The target is a four helix bundle protein from the PVC group: MKIHSAKELIVYRKAFELGKLVFELTLRFPREEVYALTSQVRRSSRSVCLNLREAWAKRRYEAHFVSKLTGCDGEVNETDSALDFALVHGYISEEQHKQATQLCCEVGRMLGSMIRDPSPFLIS

The starting design is a 64-residue minibinder: DAEIEDKLYNAFAMPEEDAKDYLAKLGITEEESEDAFAILEEFSELGTGVDEAVAFLARILRSR

Structure prediction before any mutation:
Amino acid sequence: MKIHSAKELIVYRKAFELGKLVFELTLRFPREEVYALTSQVRRSSRSVCLNLREAWAKRRYEAHFVSKLTGCDGEVNETDSALDFALVHGYISEEQHKQATQLCCEVGRMLGSMIRDPSPFLIS
Amino acid sequence: DAEIEDKLYNAFAMPEEDAKDYLAKLGITEEESEDAFAILEEFSELGTGVDEAVAFLARILRSR
Repeated sequence: MKIHSAKELIVYRKAFELGKLVFELTLRFPREEVYALTSQVRRSSRSVCLNLREAWAKRRYEAHFVSKLTGCDGEVNETDSALDFALVHGYISEEQHKQATQLCCEVGRMLGSMIRDPSPFLIS
Repeated sequence: DAEIEDKLYNAFAMPEEDAKDYLAKLGITEEESEDAFAILEEFSELGTGVDEAVAFLARILRSR
């Protein structure tokens, strides 16, 4: 693989789209969630991109790369669960929830494949 | 099968140019890759662009 910025990864672009979508959805969350669900889901969704950047920096070493990717996967799963609560509490519609969780699952599938076969992404 | 889909998701984690090279090694033609990336962009706002591109290419590989 040619040397690229992490921002050129399709998985990064999709994770960034997730972060943007979460921000837009949380604008309508009630004020009592500002320091609870709102802050938690904004943090977790953004951390996917931040941890991808860290993983990319560490891709010389497979174990470090995979370790940071499993961190990304954890943040995607946290985001997904937070969106489930948002649906149950009536903060987002079923359509919004479907859109956001489909994106979570898509990013999660890309992360999963990278974790199972990191070799194309490593630098020797 | 699940192994094919795994490889396709791996391809779509890469930068686009590298993804096309990786897909070519899987036997995907340049035209099929172009179609897959068009699907990715078309469904991107629905949050399913990569999933749809993978499904498209998986069907092609399974038919061979």

The site includes a hydrophobic patch, formed by target I10, V11, M110, M114, P120 and F121, and a polar stretch around target K14, Q99, Q102, E106 and R109. All structures and binding effects here are computed, and none is measured. Mutations are always in the binder, and each mutant is built from and compared with the current lead, initially the starting design.

Problem. Binder M14, in a loop, rests against target M1, P120 and F121 and shares a backbone hydrogen bond with target I10. Choose one label for the predicted effect of M14F: beneficial, detrimental, or neutral.

Solution. Detrimental, so the starting design stays. F14 keeps those side-chain neighbors and adds target I3, but the bond to I10 disappears. The rigid ring may push the loop out of position.

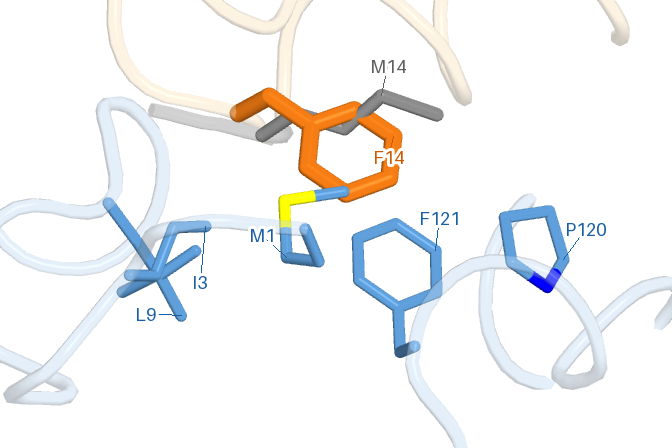
M14F near target M1, I3, P120 and F121, with the old side chain gray, the new one orange and target residues blue. These views use one predicted model apiece and draw its polar contacts as dashes; the text follows the consensus of the predictions, so the two can differ.

Problem. Binder A13, in helix 1, sits against target V11, M114 and F121 and pairs its backbone with target I10. The backbone of binder E45, in helix 3, bonds to target Q99. Is A13L+E45I predicted to bind better?

Solution. No, far worse, and both mutations are dropped. The mutant cannot be placed reliably on the target. Leucine may overfill the space around alanine, although the pair leaves the cause uncertain.

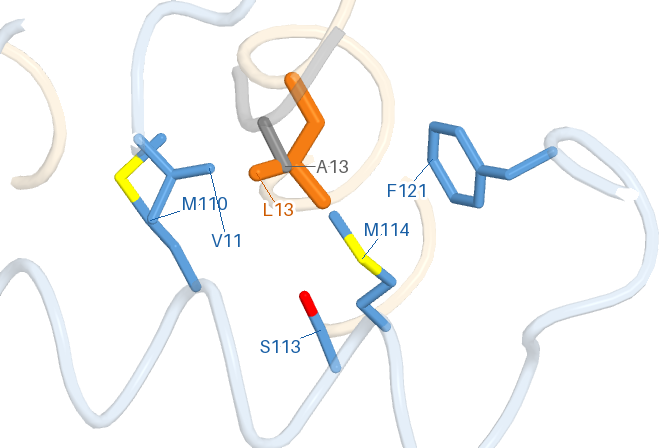
A13L with target V11, M110, M114 and F121.

Problem. Binder N10, in helix 1, touches target S113 and F121 and hydrogen-bonds to S113 and the target's D117 backbone. Which direction does predicted affinity move with N10Y?

Solution. Sharply downward, so N10 stays. Tyrosine keeps the D117 bond and reaches target P120, but binder Y9 loses target M110 and binder A13 loses its backbone bond. Accommodating the large ring plausibly shifts helix 1.

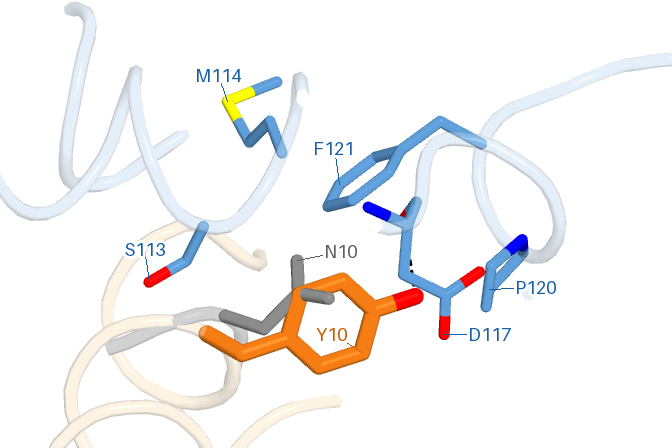
N10Y with target S113, D117, P120 and F121.

Problem. Binder L46, in helix 3, only grazes target Q99 and Q102, while binder T48, in helix 4, leans on Q102. With L46K+T48N, is modelled binding tightened or loosened?

Solution. Tightened, by the look of it, and this mutant becomes the current lead. N48 still meets target Q102, the K46 backbone now bonds to Q102, and binder G47 pairs its backbone with target L103. The turn between the helices seems better seated, though neither mutation can claim the credit alone.

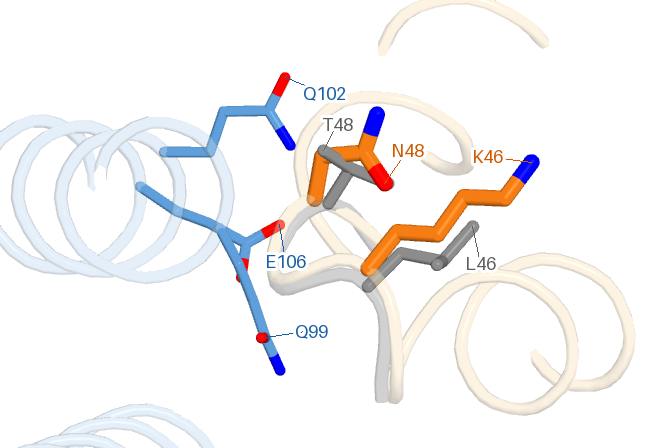
L46K+T48N with target Q99, Q102 and E106.

Problem. Binder E45 holds target Q99 through a backbone hydrogen bond. Is E45S predicted to be beneficial, detrimental, or neutral?

Solution. Neutral, and E45 is retained. Serine makes the same bond, which suggests that the glutamate side chain contributes little.

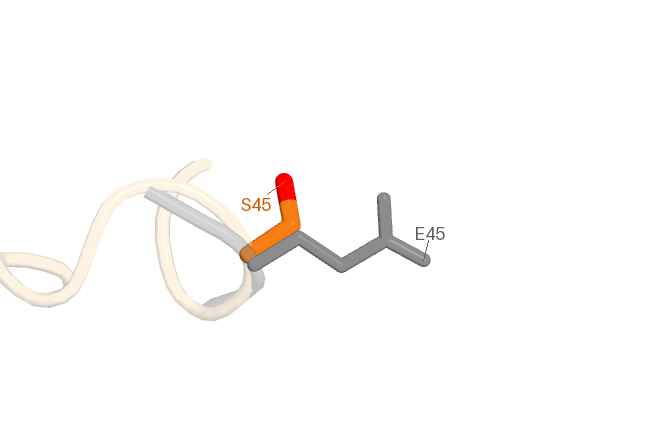
E45S, with no target residue near enough to be drawn.

Problem. Binder K20, in helix 2, has no lasting contact with the target, and binder N48 lies against target Q102. Is K20A+N48E expected to bind better?

Solution. No, much worse, so the current lead stands. E48 keeps Q102 and its backbone bonds to target K14, but binder A13 and M14 both lose their backbone bonds to target I10. A new negative charge near target E106 may be responsible, though an effect of K20A cannot be excluded.

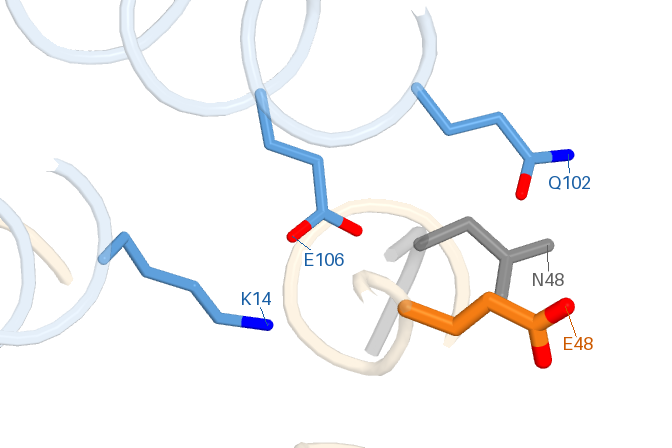
N48E with target K14, Q102 and E106.

Problem. Binder D51, in helix 4, forms a salt bridge with target R109. Its backbone bonds to target E106, while its side chain lies against that same acidic residue. Which way does computed affinity move with D51S?

Solution. Upward, and D51S joins the current lead. Serine gives up the salt bridge, keeps the backbone bond and adds a side-chain hydrogen bond to E106. Replacing a repelling charge with a small donor apparently outweighs the lost bridge.

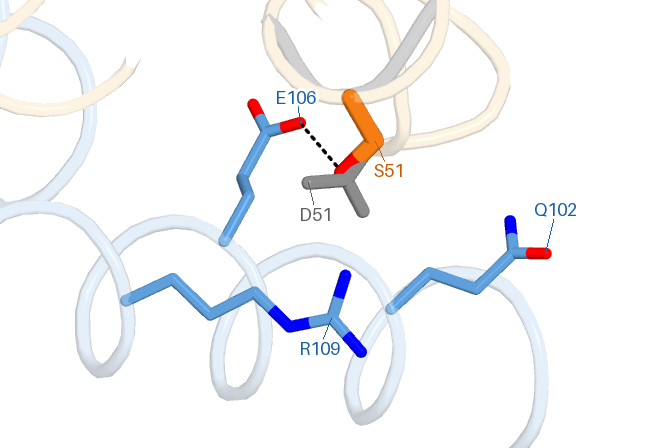
D51S with target Q102, E106 and R109.

Problem. Binder A13 now nestles among target V11, M110, M114 and F121, still bonded to I10. Binder D18, in helix 2, hydrogen-bonds to target H4. Does A13Y+D18Q tighten or loosen predicted binding?

Solution. It loosens it greatly, and the mutant is discarded. No trustworthy bound arrangement emerges. This echoes the mutant containing A13L and suggests that position 13 has little spare room, although neither enlargement is tested alone.

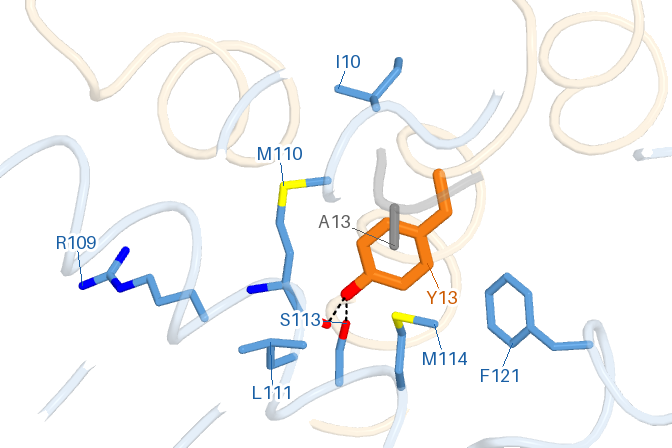
A13Y with target I10, M110, M114 and F121.

Problem. Binder F37, in helix 3, touches target I10. Binder V50, in helix 4, fits against target K14, E106 and M110, with a backbone bond to E106. Label the prediction for F37Y+V50G: beneficial, detrimental, or neutral.

Solution. Strongly detrimental, so neither is kept. Y37 no longer stays in touch with the target, and G50 retains only the backbone bond. Binder M14 also loses its bond to target I10. Lost hydrophobic packing is a likely cause, and glycine may also weaken helix 4.

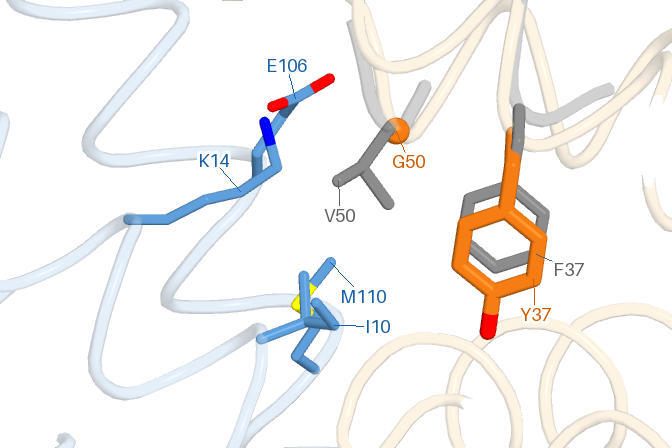
F37Y+V50G with target I10, K14, E106 and M110.

Problem. Binder K46 bonds to target Q102 through its backbone. Does K46R give better predicted binding?

Solution. No, about the same, and K46 remains. Arginine preserves both the positive charge and the backbone bond, so the target probably encounters little difference.

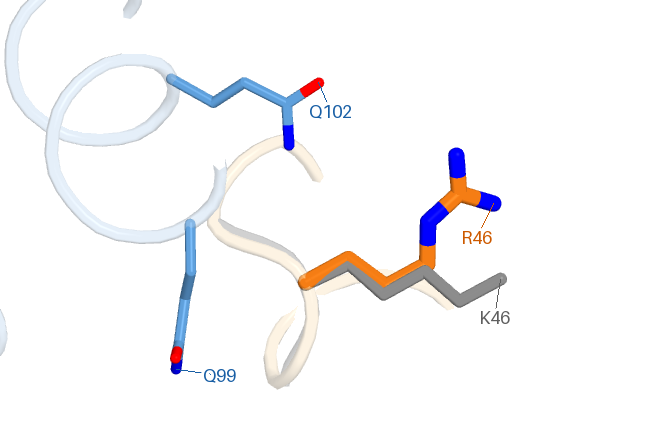
K46R with target Q99 and Q102.

Problem. Binder E45 and N48 flank the turn, the first bonded to target Q99 and the second touching target Q102. Where does predicted affinity go with E45D+N48E?

Solution. Steeply downward, leaving the current lead unchanged. D45 keeps its bond and E48 adds one to Q102, but binder K46 and G47 lose their backbone bonds to target Q102 and L103. Both mutants containing N48E fare badly, which strengthens the suspicion against an acid here without isolating it.

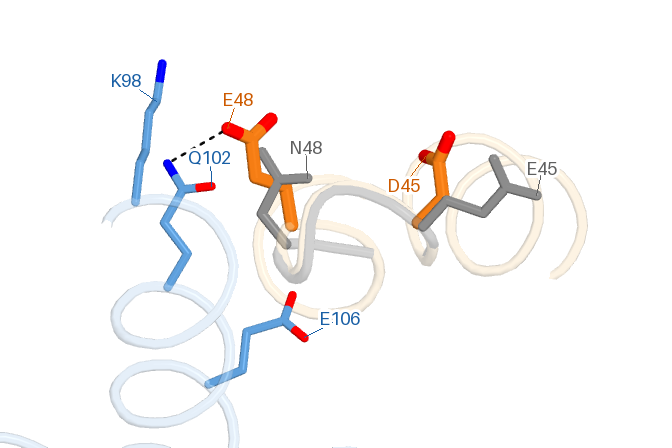
E45D+N48E with target K98, Q102 and E106.

Problem. Binder N10 touches target F121 and hydrogen-bonds to the backbones of target S113 and D117. With N10E, is computed binding tightened or loosened?

Solution. Seemingly neither, so the mutation is not adopted. E10 loses those side-chain bonds but keeps its own backbone bond to S113 and lies against S113, D117 and F121. The added packing may offset the lost bonds and the nearby negative charge of D117.

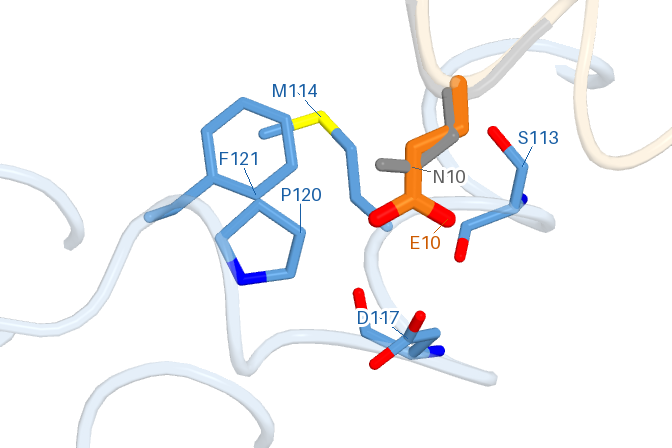
N10E with target S113, D117 and F121.

Problem. Binder D6, in helix 1, contacts target S113 and forms a salt bridge with target R116. Which label fits the modelled effect of D6E: beneficial, detrimental, or neutral?

Solution. Neutral, and D6 stays. The longer acid keeps the bridge and leaves S113, which gains a bond from the backbone of binder Y9. Side-chain length seems to matter little here.

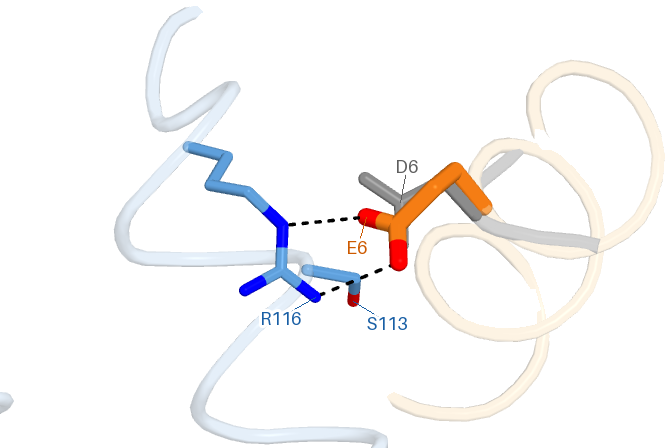
D6E with target S113 and R116.

Problem. Binder M14 bonds to the backbone of target I10 and covers target P120 and F121. Binder Y22, in helix 2, just brushes target D117 and P120. Is M14V+Y22F predicted to bind better?

Solution. No, far worse, and both are set aside. V14 touches target M1 and F121 but loses P120 and the I10 bond, while F22 meets M1 and P120. As with M14F, a distorted loop is plausible, here from branching close to the backbone, but Y22F may contribute.

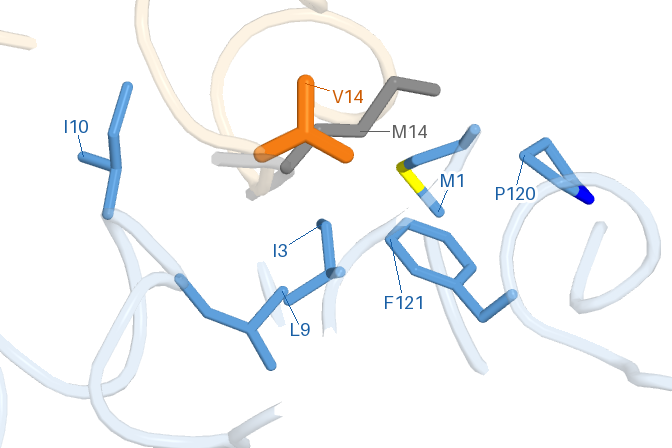
M14V with target M1, I10, P120 and F121.

Problem. Binder F12, in helix 1, makes only glancing contact with target I10, V11 and M110. Binder V50 sits among target K14, E106 and M110. Which direction does expected affinity move with F12V+V50K?

Solution. Far downward, so the current lead holds. There is no dependable model of the complex to supply an explanation. Lysine might pair with target E106, but it would also bring charge against target M110 and K14. Shrinking F12 could separately disturb the binder's fold.

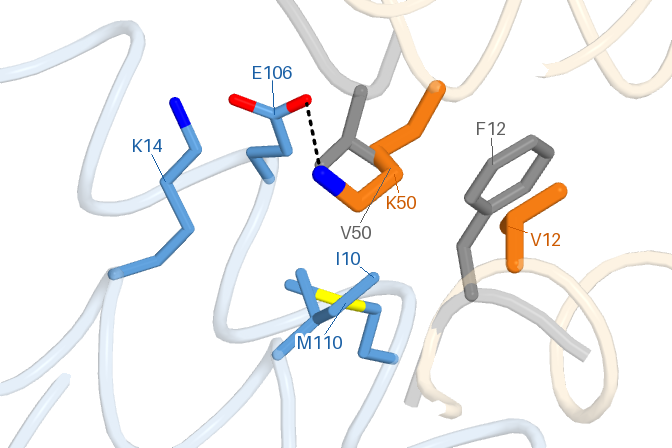
F12V+V50K with target I10, K14, E106 and M110.

Problem. Binder N10 bonds to target S113 and D117 beside F121, and binder P15, in the loop, touches target H4, E8 and L9. With N10L+P15T, is predicted binding tightened or loosened?

Solution. Tightened, it appears, and this becomes the current lead. L10 keeps the backbone bond to S113 and fits against target S113, M114, D117 and F121. T15 retains E8 and L9, while binder A13 loses F121 and its bond to target I10. Leucine plausibly reaches the hydrophobic patch without tyrosine's bulk, though the share due to P15T is unknown.

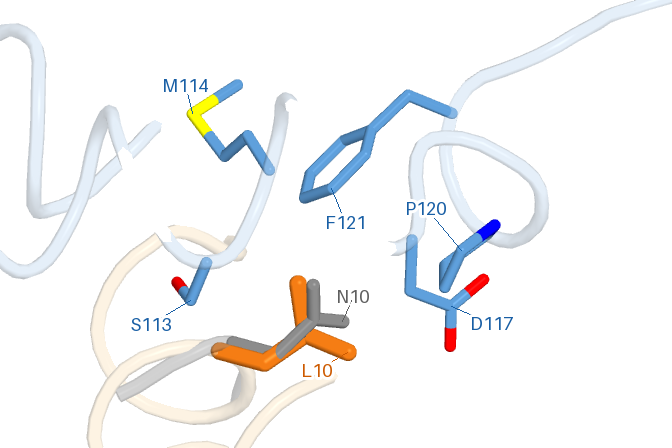
N10L with target S113, M114, D117 and F121.

Problem. Binder D6 touches target S113 and pairs with R116, while binder M14 engages target I10, P120 and F121. Is the computed effect of D6N+M14Q beneficial, detrimental, or neutral?

Solution. Neutral, so neither is carried forward. N6 loses the salt bridge and only skims its neighbors, whereas Q14 preserves the I10 backbone bond and both packing partners. Unless the two effects cancel, the bridge is dispensable and a flexible, unbranched shape matters more than hydrophobicity at position 14.

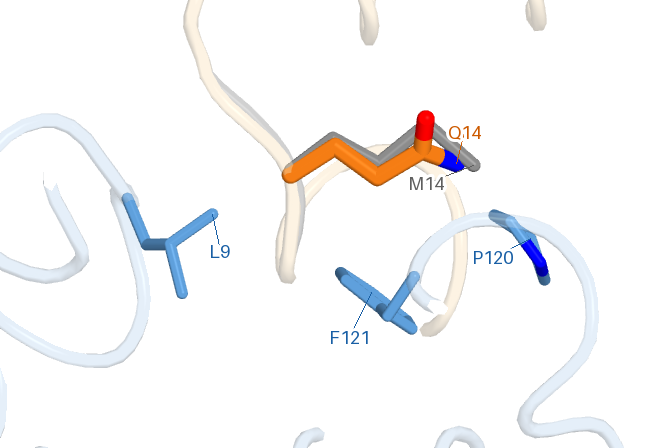
M14Q with target L9, P120 and F121.

Problem. Binder F37 rests on target I10, and binder N48 on target Q102. Does F37W+N48Y bind better in the prediction?

Solution. No, worse, and the mutant is dropped. W37 scarcely reaches I10, while Y48 stays against Q102. Binder S44 and K46 lose their bonds to target K14 and Q102, and binder E52 approaches the like charge of target E106. One or both larger rings probably displace this part of the binder.

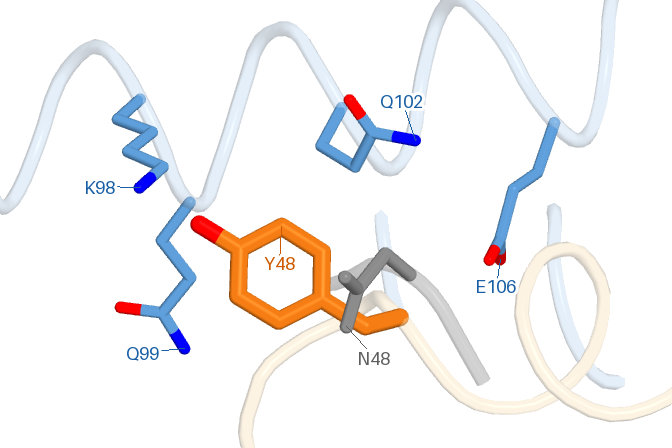
N48Y with target K98, Q99, Q102 and E106.

The best design overall carries N10L+P15T+L46K+T48N+D51S. Its interface is modelled with confidence, and it is predicted to bind far better than the starting design.

Its sequence is: DAEIEDKLYLAFAMTEEDAKDYLAKLGITEEESEDAFAILEEFSEKGNGVSEAVAFLARILRSR

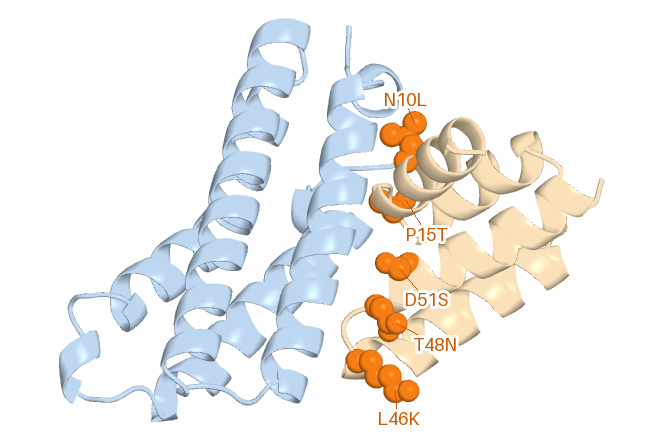
The final complex, with the target pale blue, the binder pale orange and the side chains that differ from the start as orange spheres.

At the target's hydrophobic patch, the predictions favor a close fit without extra bulk. That means leucine at binder position 10, tested together with threonine at 15, a small alanine at 13, and a flexible methionine or glutamine at 14 that preserves the backbone bond to target I10. Binder F37 covers I10, and binder Y9, never varied, meets target R109 and M110.

Along the polar stretch, the predictions favor backbone hydrogen bonds from binder positions 45 to 51 to target Q99, Q102, L103 and E106. These go with lysine or arginine at binder position 46, asparagine at 48, valine at 50 and a small neutral donor, serine, at 51. Binder position 6 appears tolerant. The predictions argue against aromatic rings at 10 and 14 and aspartate at 51. On the less certain evidence of paired mutations, they also disfavor bulk at 13, valine at 14, larger rings at 37, glutamate or tyrosine at 48, and glycine or lysine at 50.